# Editing a nanobody against ApaG

The starting design is a 116-residue nanobody (VHH) modelled against the protein ApaG from Deinococcus, where it sits mainly on a surface of β-strands.

Target sequence: MVRSMSVIVQVTPEFRPDASRTGLYVFSYHIRLENLLPVRIQLMARHWVIEEAQGETTVVEGEGVIGLQPVIESGASFEYSSWVQVKRLPAFMRGHYLCLNAEHEPFQVNIPMFTLRLPGEVLN

Starting design: QVQLQESGGGLVQAGGSLRLSCVASGRIDSNTFMVWFRQAPGKERKFVAAILGSRADYAESVKGRFTISRDNAKNTVHLQMNSLKPEDTAVYYCHSVSVSDMRDYWGKGTQVTVSS

Backbone model:
Amino acid sequence: MVRSMSVIVQVTPEFRPDASRTGLYVFSYHIRLENLLPVRIQLMARHWVIEEAQGETTVVEGEGVIGLQPVIESGASFEYSSWVQVKRLPAFMRGHYLCLNAEHEPFQVNIPMFTLRLPGEVLN
Amino acid sequence: QVQLQESGGGLVQAGGSLRLSCVASGRIDSNTFMVWFRQAPGKERKFVAAILGSRADYAESVKGRFTISRDNAKNTVHLQMNSLKPEDTAVYYCHSVSVSDMRDYWGKGTQVTVSS
Repeated sequence: MVRSMSVIVQVTPEFRPDASRTGLYVFSYHIRLENLLPVRIQLMARHWVIEEAQGETTVVEGEGVIGLQPVIESGASFEYSSWVQVKRLPAFMRGHYLCLNAEHEPFQVNIPMFTLRLPGEVLN
Repeated sequence: QVQLQESGGGLVQAGGSLRLSCVASGRIDSNTFMVWFRQAPGKERKFVAAILGSRADYAESVKGRFTISRDNAKNTVHLQMNSLKPEDTAVYYCHSVSVSDMRDYWGKGTQVTVSS
């Protein structure tokens, strides 16, 4: 049995005040996918759930990411950035990718939940 | 709940053609990943062709000879198999995976036999 980890997904959101206004908040998010499996994979599709304050939920899904279906070799990573807009804060994003292994078998790669909030709102 | 039913298999001479169909009992759409696999006697199951949205992909051994297509109005995926070889002899299985919830379903398979 292979003792490899999985595909690690790291997400770094950033508020974009230059693209935002009251009632329309824009965030960029940078994603790094690291393939720790012993075989290459291909990212085929994405499924996002965006939950805003006051209960509004939006689902975004489709083929690829940023127009690509990248192949990520064993031990390699793929990075991309995208953006999202929400009307209310805080908001939460989570989801998954549909990926293929080297045998073209589909499997799920989870995207850990992350929070969209204005800088400086975290209490410490 | 989705059930998949393959049809169109049979006996054909080398060089001939067959068209397989996979009919789904539930809705399939452009966000449903549809895959054909095949399994020859005594061998492991192997990928043949897949379609997601408008993009199709093929195993190297069938590229140029097989074509996958989908008819969402009929909840059907087709595999057009041309220039068949004895090596294509196998049970062909249809597989679906929904991107939204990652639920997957398999058909029961249809036999394709290519005589020399």

Numbering is sequential along each chain and follows no antibody scheme. The binder's CDR3 lies across target Ala45, His96, Leu98 and Pro106 through Gln108. CDR1 meets target Glu61 and Leu100, CDR2 reaches Met44, Glu63, Gln69 and His104, and the binder's framework residue Phe47 also rests on that histidine.

All structures and outcomes here are computed, and none has been confirmed by experiment. Each variant is made from the working design, the best so far, and its edit is kept only if it improves on that design.

## S100Q

Is S100Q expected to enhance or reduce affinity?

Prediction: It is expected to reduce it.

Binder Ser100, in CDR3, only grazes target His47, Glu61 and His96. Glutamine could in principle reach further toward these polar groups, but the variant cannot be placed reliably, so the cause is unclear.

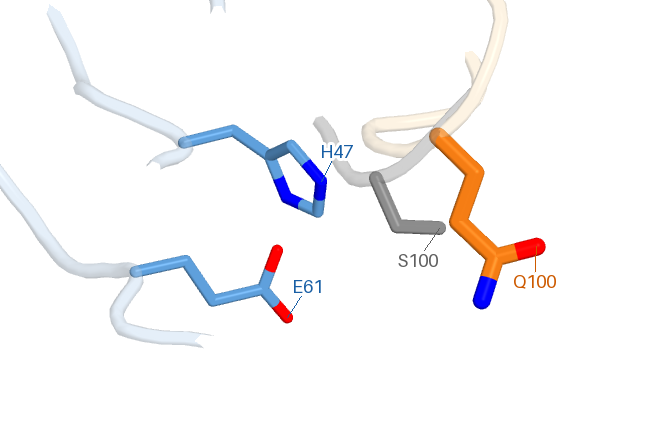
S100Q overlaid on the earlier pose, with the old side chain gray, the new one orange, and target His47 and Glu61 blue. The close-ups each come from a single predicted structure, whose polar contacts are dashed; a bond that most other predictions lack is treated as absent in the text.

## F33E

Would F33E disrupt predicted binding?

Prediction: Yes, modelled binding is disrupted.

Binder Phe33, in CDR1, rests against target Leu100. The glutamate variant has no dependable pose, plausibly because a charge is costly to bury against a nonpolar surface.

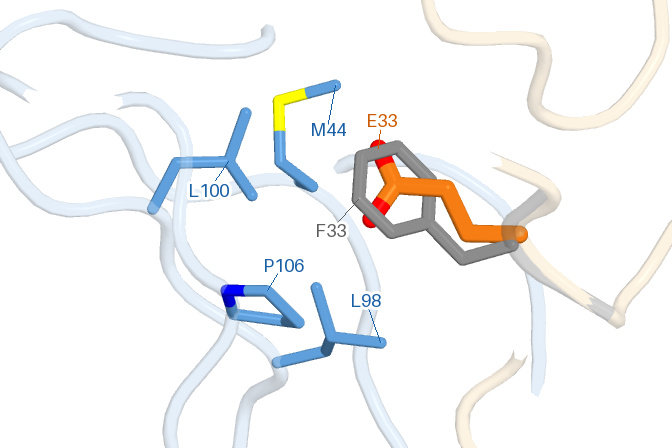
F33E overlaid on the earlier pose, with target Met44, Leu98, Leu100 and Pro106.

## L52Y

Would L52Y be predicted to mature affinity?

Prediction: No, it is expected to erode affinity.

Binder Leu52, in CDR2, makes a hydrophobic contact with target Met44. With tyrosine the binding arrangement is uncertain, and the larger, rigid ring may not fit.

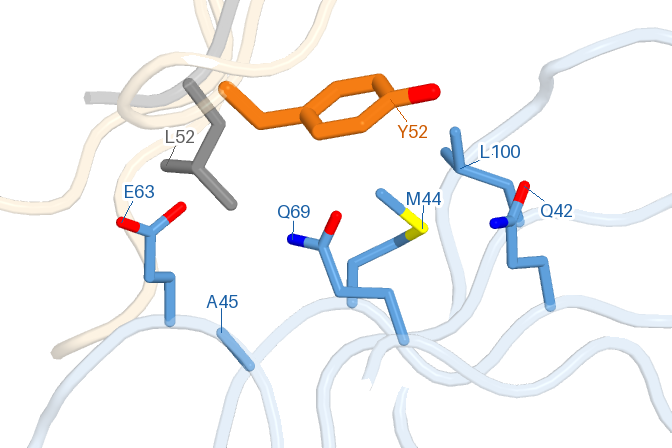
L52Y with target Met44, Ala45, Glu63 and Gln69.

## S100Y

Does S100Y sacrifice predicted binding strength?

Prediction: Yes, computed strength is sacrificed.

Tyrosine puts a large ring where the binder's serine brushes target His47, Glu61 and His96. Crowding is possible, but there is no trustworthy pose to show it.

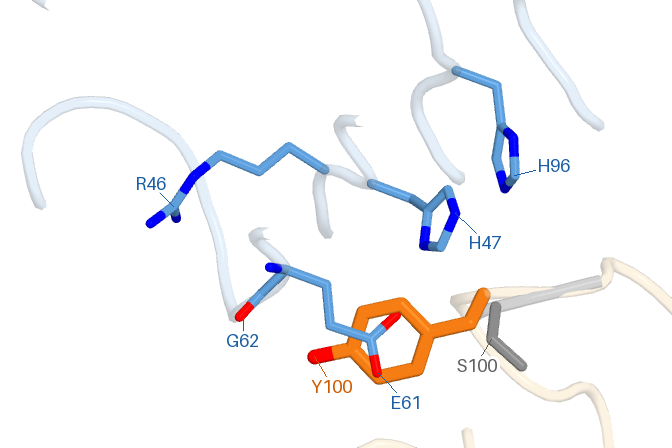
S100Y overlaid on the earlier pose, with target His47, Glu61 and His96.

## V97I

Does V97I improve modelled binding?

Prediction: No, it makes predicted binding worse.

Binder Val97, in CDR3, nestles against target Leu98 and Pro106. Isoleucine adds just one carbon, yet the variant finds no clear placement, which suggests little spare room here.

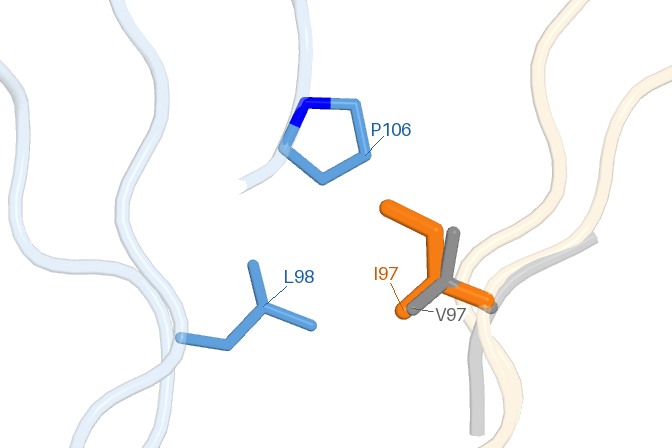
V97I overlaid on the earlier pose, with target Leu98 and Pro106.

## F33W

What is the expected impact of F33W on binding strength?

Prediction: Computed binding strength decreases.

Tryptophan preserves the aromatic character of binder Phe33, which touches target Leu100, but yields no reliable pose. Its double ring may be too bulky. The working design is still the starting sequence.

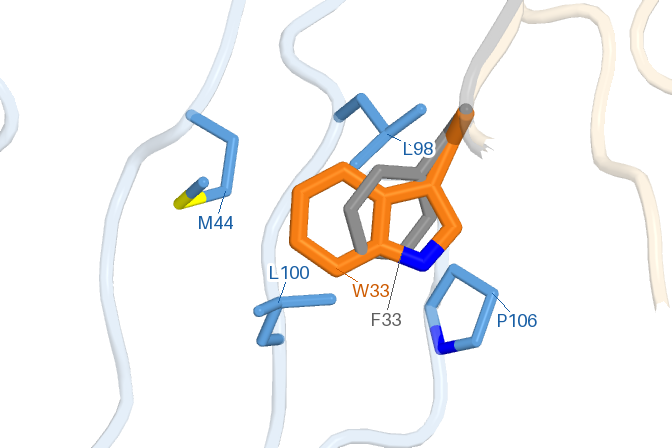
F33W overlaid on the earlier pose, with target Met44, Leu98, Leu100 and Pro106.

## G53Y

Is G53Y expected to enhance or reduce affinity?

Prediction: It is expected to enhance it greatly.

Binder Gly53, in CDR2, offers only a backbone hydrogen bond to target Glu63. Tyrosine instead lies against target Gly62 and Glu63. Glycine leaves a strand's backbone exposed, so target Gly62 probably makes a good seat for a flat ring.

Binder Arg55 also gains a salt bridge to target Glu63, and binder Ser100 a hydrogen bond to target Glu61. G53Y enters the working design.

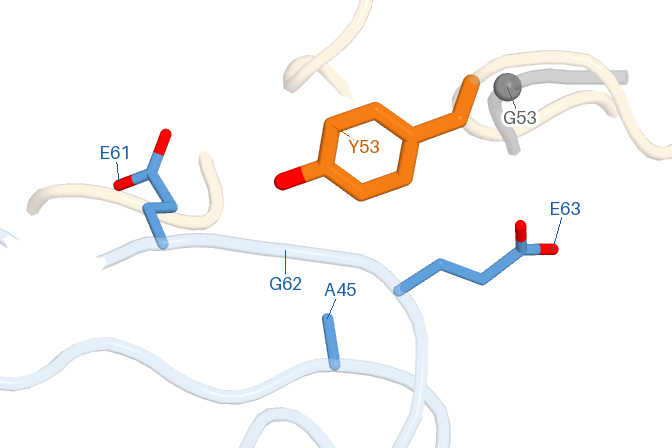
G53Y with target Ala45, Glu61, Gly62 and Glu63.

## S100H

Would S100H disrupt predicted binding?

Prediction: No, modelled binding looks undisturbed.

Histidine keeps the serine's hydrogen bond to target Glu61 and adds contact with target His47, while binder Asn31 loses its packing against that glutamate. Gain and loss may cancel, and the working design retains Ser100.

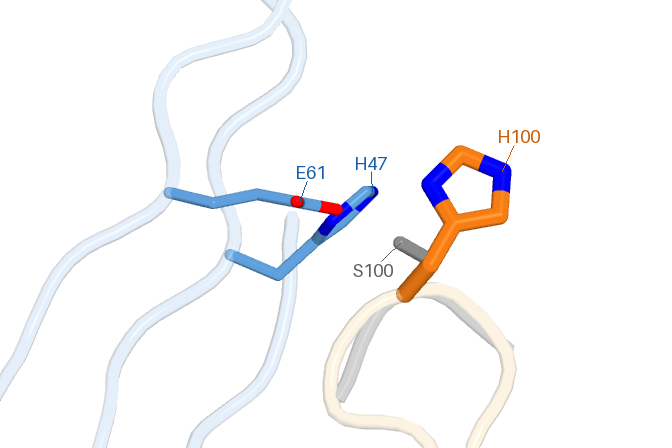
S100H with target His47 and Glu61.

## R55K

Would R55K be predicted to mature affinity?

Prediction: No, expected affinity stays about flat.

Lysine at this CDR2 position preserves the arginine's hydrogen bond to target Gln69 but loses the salt bridge to target Glu63. The bond from binder Ser100 to target Glu61 also disappears, so neither lost interaction seems decisive. The binder keeps Arg55.

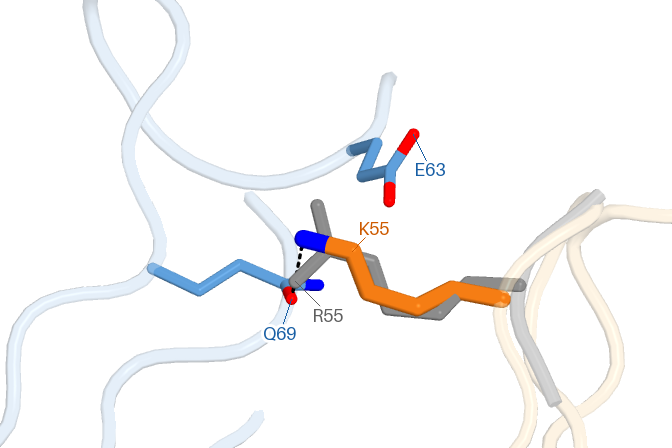
R55K with target Glu63 and Gln69.

## S100V

Does S100V sacrifice predicted binding strength?

Prediction: Yes, modelled strength falls.

Valine touches target His47 but lacks the serine's hydroxyl and loses the hydrogen bond to target Glu61. R55K loses that bond without evident cost, so the trouble may instead be a branched, nonpolar group in polar surroundings. Polarity alone is not enough either, given glutamine and tyrosine in the starting design.

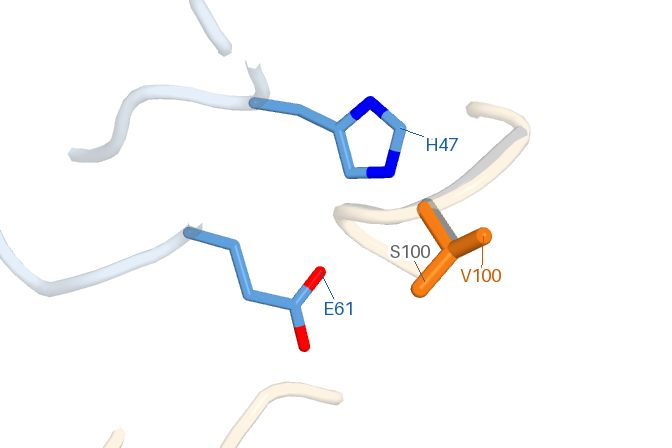
S100V with target His47 and Glu61.

## Y53R

Does Y53R improve modelled binding?

Prediction: No, it makes predicted binding far worse.

Arginine still touches target Glu63, without forming a salt bridge, but gives up the tyrosine's contact with target Gly62. Binder Leu52 gains contact with target Glu63, and binder Ser100 loses its bond to target Glu61. Covering this acidic strand with a ring appears to matter more than offering it a positive charge.

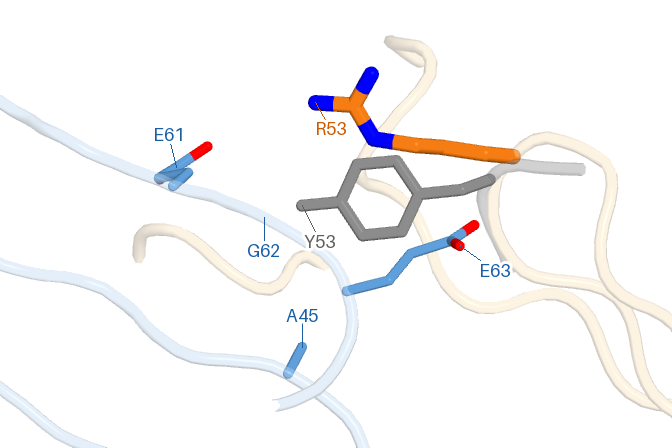
Y53R with target Ala45, Glu61, Gly62 and Glu63.

## L52S

What is the expected impact of L52S on binding strength?

Prediction: Computed binding strength drops sharply.

Serine gives up the leucine's contact with target Met44 and instead touches and hydrogen-bonds to target Glu63. Binder Phe33 picks up that methionine, and binder Tyr53 gains a backbone bond to target Glu63 but leaves target Gly62. The binder's Arg55 salt bridge and Ser100 hydrogen bond go too. Leucine may therefore both cover the methionine and hold its neighbours in position.

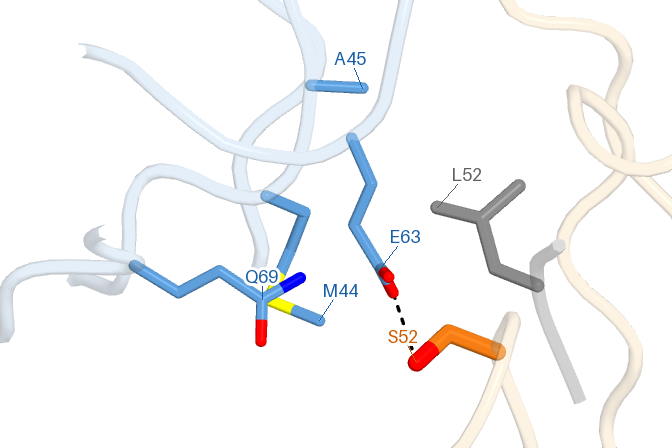
L52S with target Met44, Ala45, Glu63 and Gln69.

## M102T

Is M102T expected to enhance or reduce affinity?

Prediction: It is expected to reduce it greatly.

Binder Met102, in CDR3, stretches across target His96, Leu98, Phe107 and Gln108. Short, branched threonine probably cannot span this patch, and the variant has no convincing placement.

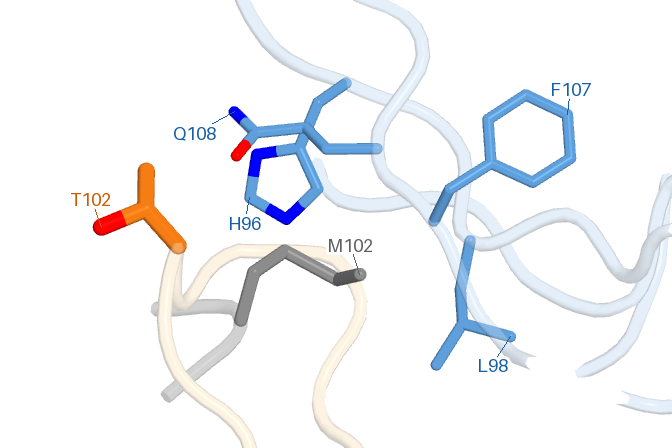
M102T overlaid on the earlier pose, with target His96, Leu98, Phe107 and Gln108.

## M102S

Would M102S disrupt predicted binding?

Prediction: Yes, modelled binding is severely disrupted.

Serine is unbranched, yet it too leaves the pose unresolved. Taken with threonine, this suggests that the patch around target Leu98 and Phe107 needs the length and nonpolar surface of binder Met102.

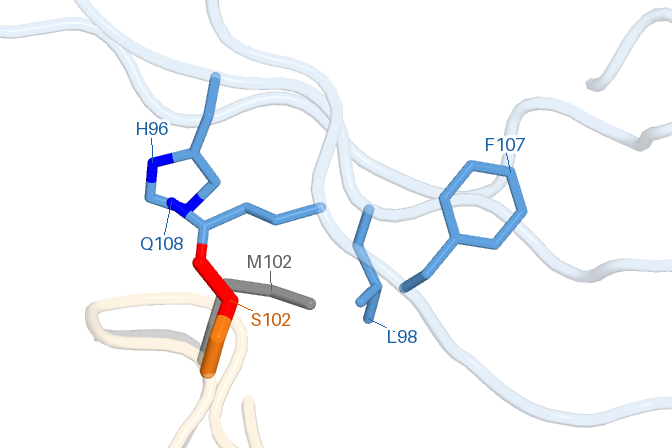
M102S with target His96, Leu98, Phe107 and Gln108.

## F33L

Would F33L be predicted to mature affinity?

Prediction: Yes, it is expected to mature affinity.

In the working design, binder Phe33 touches target Leu100 and Pro106. Leucine keeps the proline contact and trades target Leu100 for Leu98. Alongside the glutamate and tryptophan results, this points to a site suited to a hydrophobic side chain of moderate size. F33L joins G53Y in the working design.

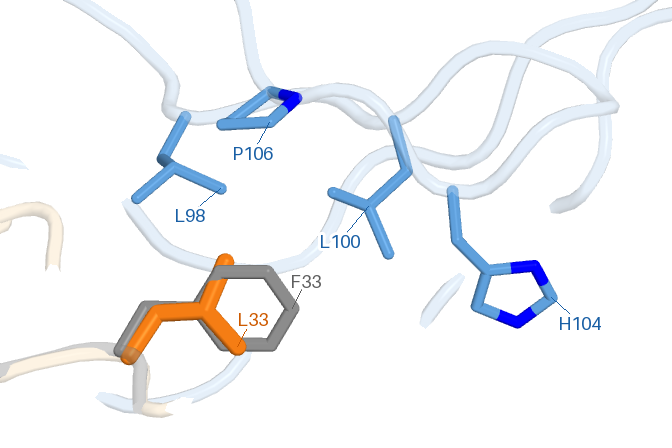
F33L with target Leu98, Leu100, His104 and Pro106.

## N31Y

Does N31Y sacrifice predicted binding strength?

Prediction: Yes, computed strength is sacrificed.

Binder Asn31, in CDR1, both touches and hydrogen-bonds to target Glu61. Tyrosine lies against target Glu61 and Gly62 without that bond. Binder Val99 gains contact with target Leu98, but binder Leu33 loses target Pro106, and binder Ser100 loses its bond to target Glu61. The added packing apparently does not repay these combined losses, and the binder keeps Asn31.

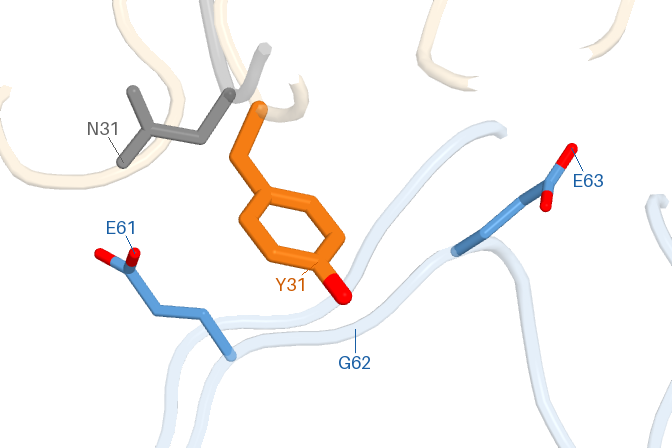
N31Y with target Glu61, Gly62 and Glu63.

## D57Y

Does D57Y improve modelled binding?

Prediction: Yes, predicted binding improves.

Binder Asp57, in CDR2, hydrogen-bonds to target His104. Tyrosine gives this up to rest against target Met44 and hydrogen-bond to target Gln69. A nonpolar ring with a polar tip plausibly suits this mixed surface, and D57Y is kept.

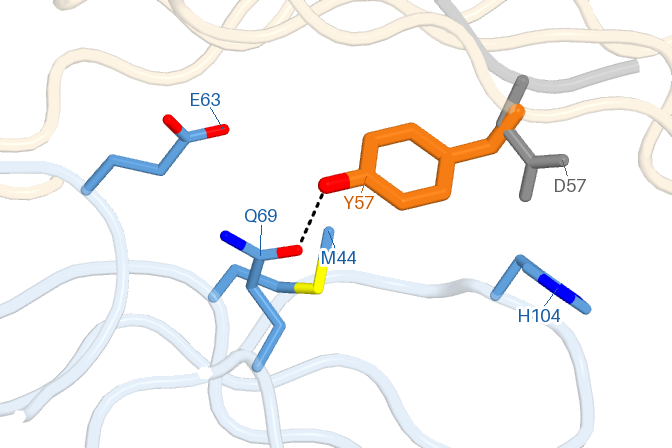
D57Y with target Met44, Glu63, Gln69 and His104.

## F33L + G53Y + D57Y

The best design overall carries F33L + G53Y + D57Y. It is predicted to bind far better than the starting design, and its interface is modelled with confidence.

Final design: QVQLQESGGGLVQAGGSLRLSCVASGRIDSNTLMVWFRQAPGKERKFVAAILYSRAYYAESVKGRFTISRDNAKNTVHLQMNSLKPEDTAVYYCHSVSVSDMRDYWGKGTQVTVSS

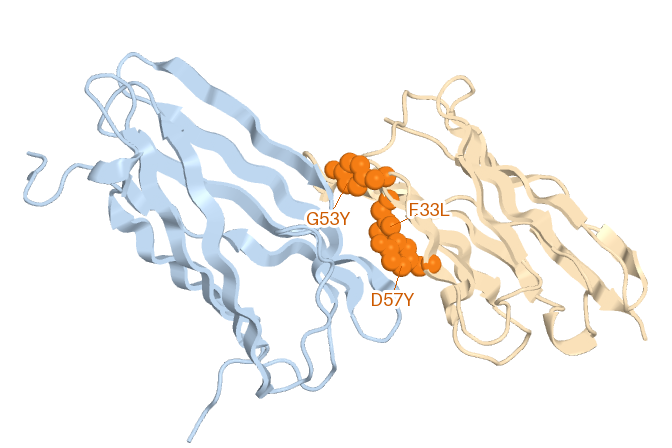
The final complex, with the target pale blue, the binder pale orange, and the side chains of F33L + G53Y + D57Y as orange spheres.

## What ApaG wants from a binder

The predictions favor closely fitted hydrophobic side chains around target Leu98 and Pro106: leucine at binder position 33, valine at 97, and a long methionine at 102 that reaches target Phe107. In CDR2 they favor Leu52 against target Met44, Tyr53 over target Gly62 and Glu63, and Tyr57 between target Met44 and Gln69.

Near target Glu61, they favor a hydrogen-bonding asparagine at binder position 31 and accept serine or histidine at 100. Arginine and lysine serve about equally at binder position 55. Binder Phe47, His95 and Val99 also contact the target, though no alternatives to them are tested.

On the binder, the predictions argue against short polar residues at 52 and 102, extra bulk at 31, 33, 52 and 97, glutamate at 33, arginine at 53, and glutamine, tyrosine or valine at 100. Tyrosine helps at 53 and 57 but hurts at 31, 52 and 100, so a ring seems to pay only where it can cover new surface while leaving neighbouring contacts intact.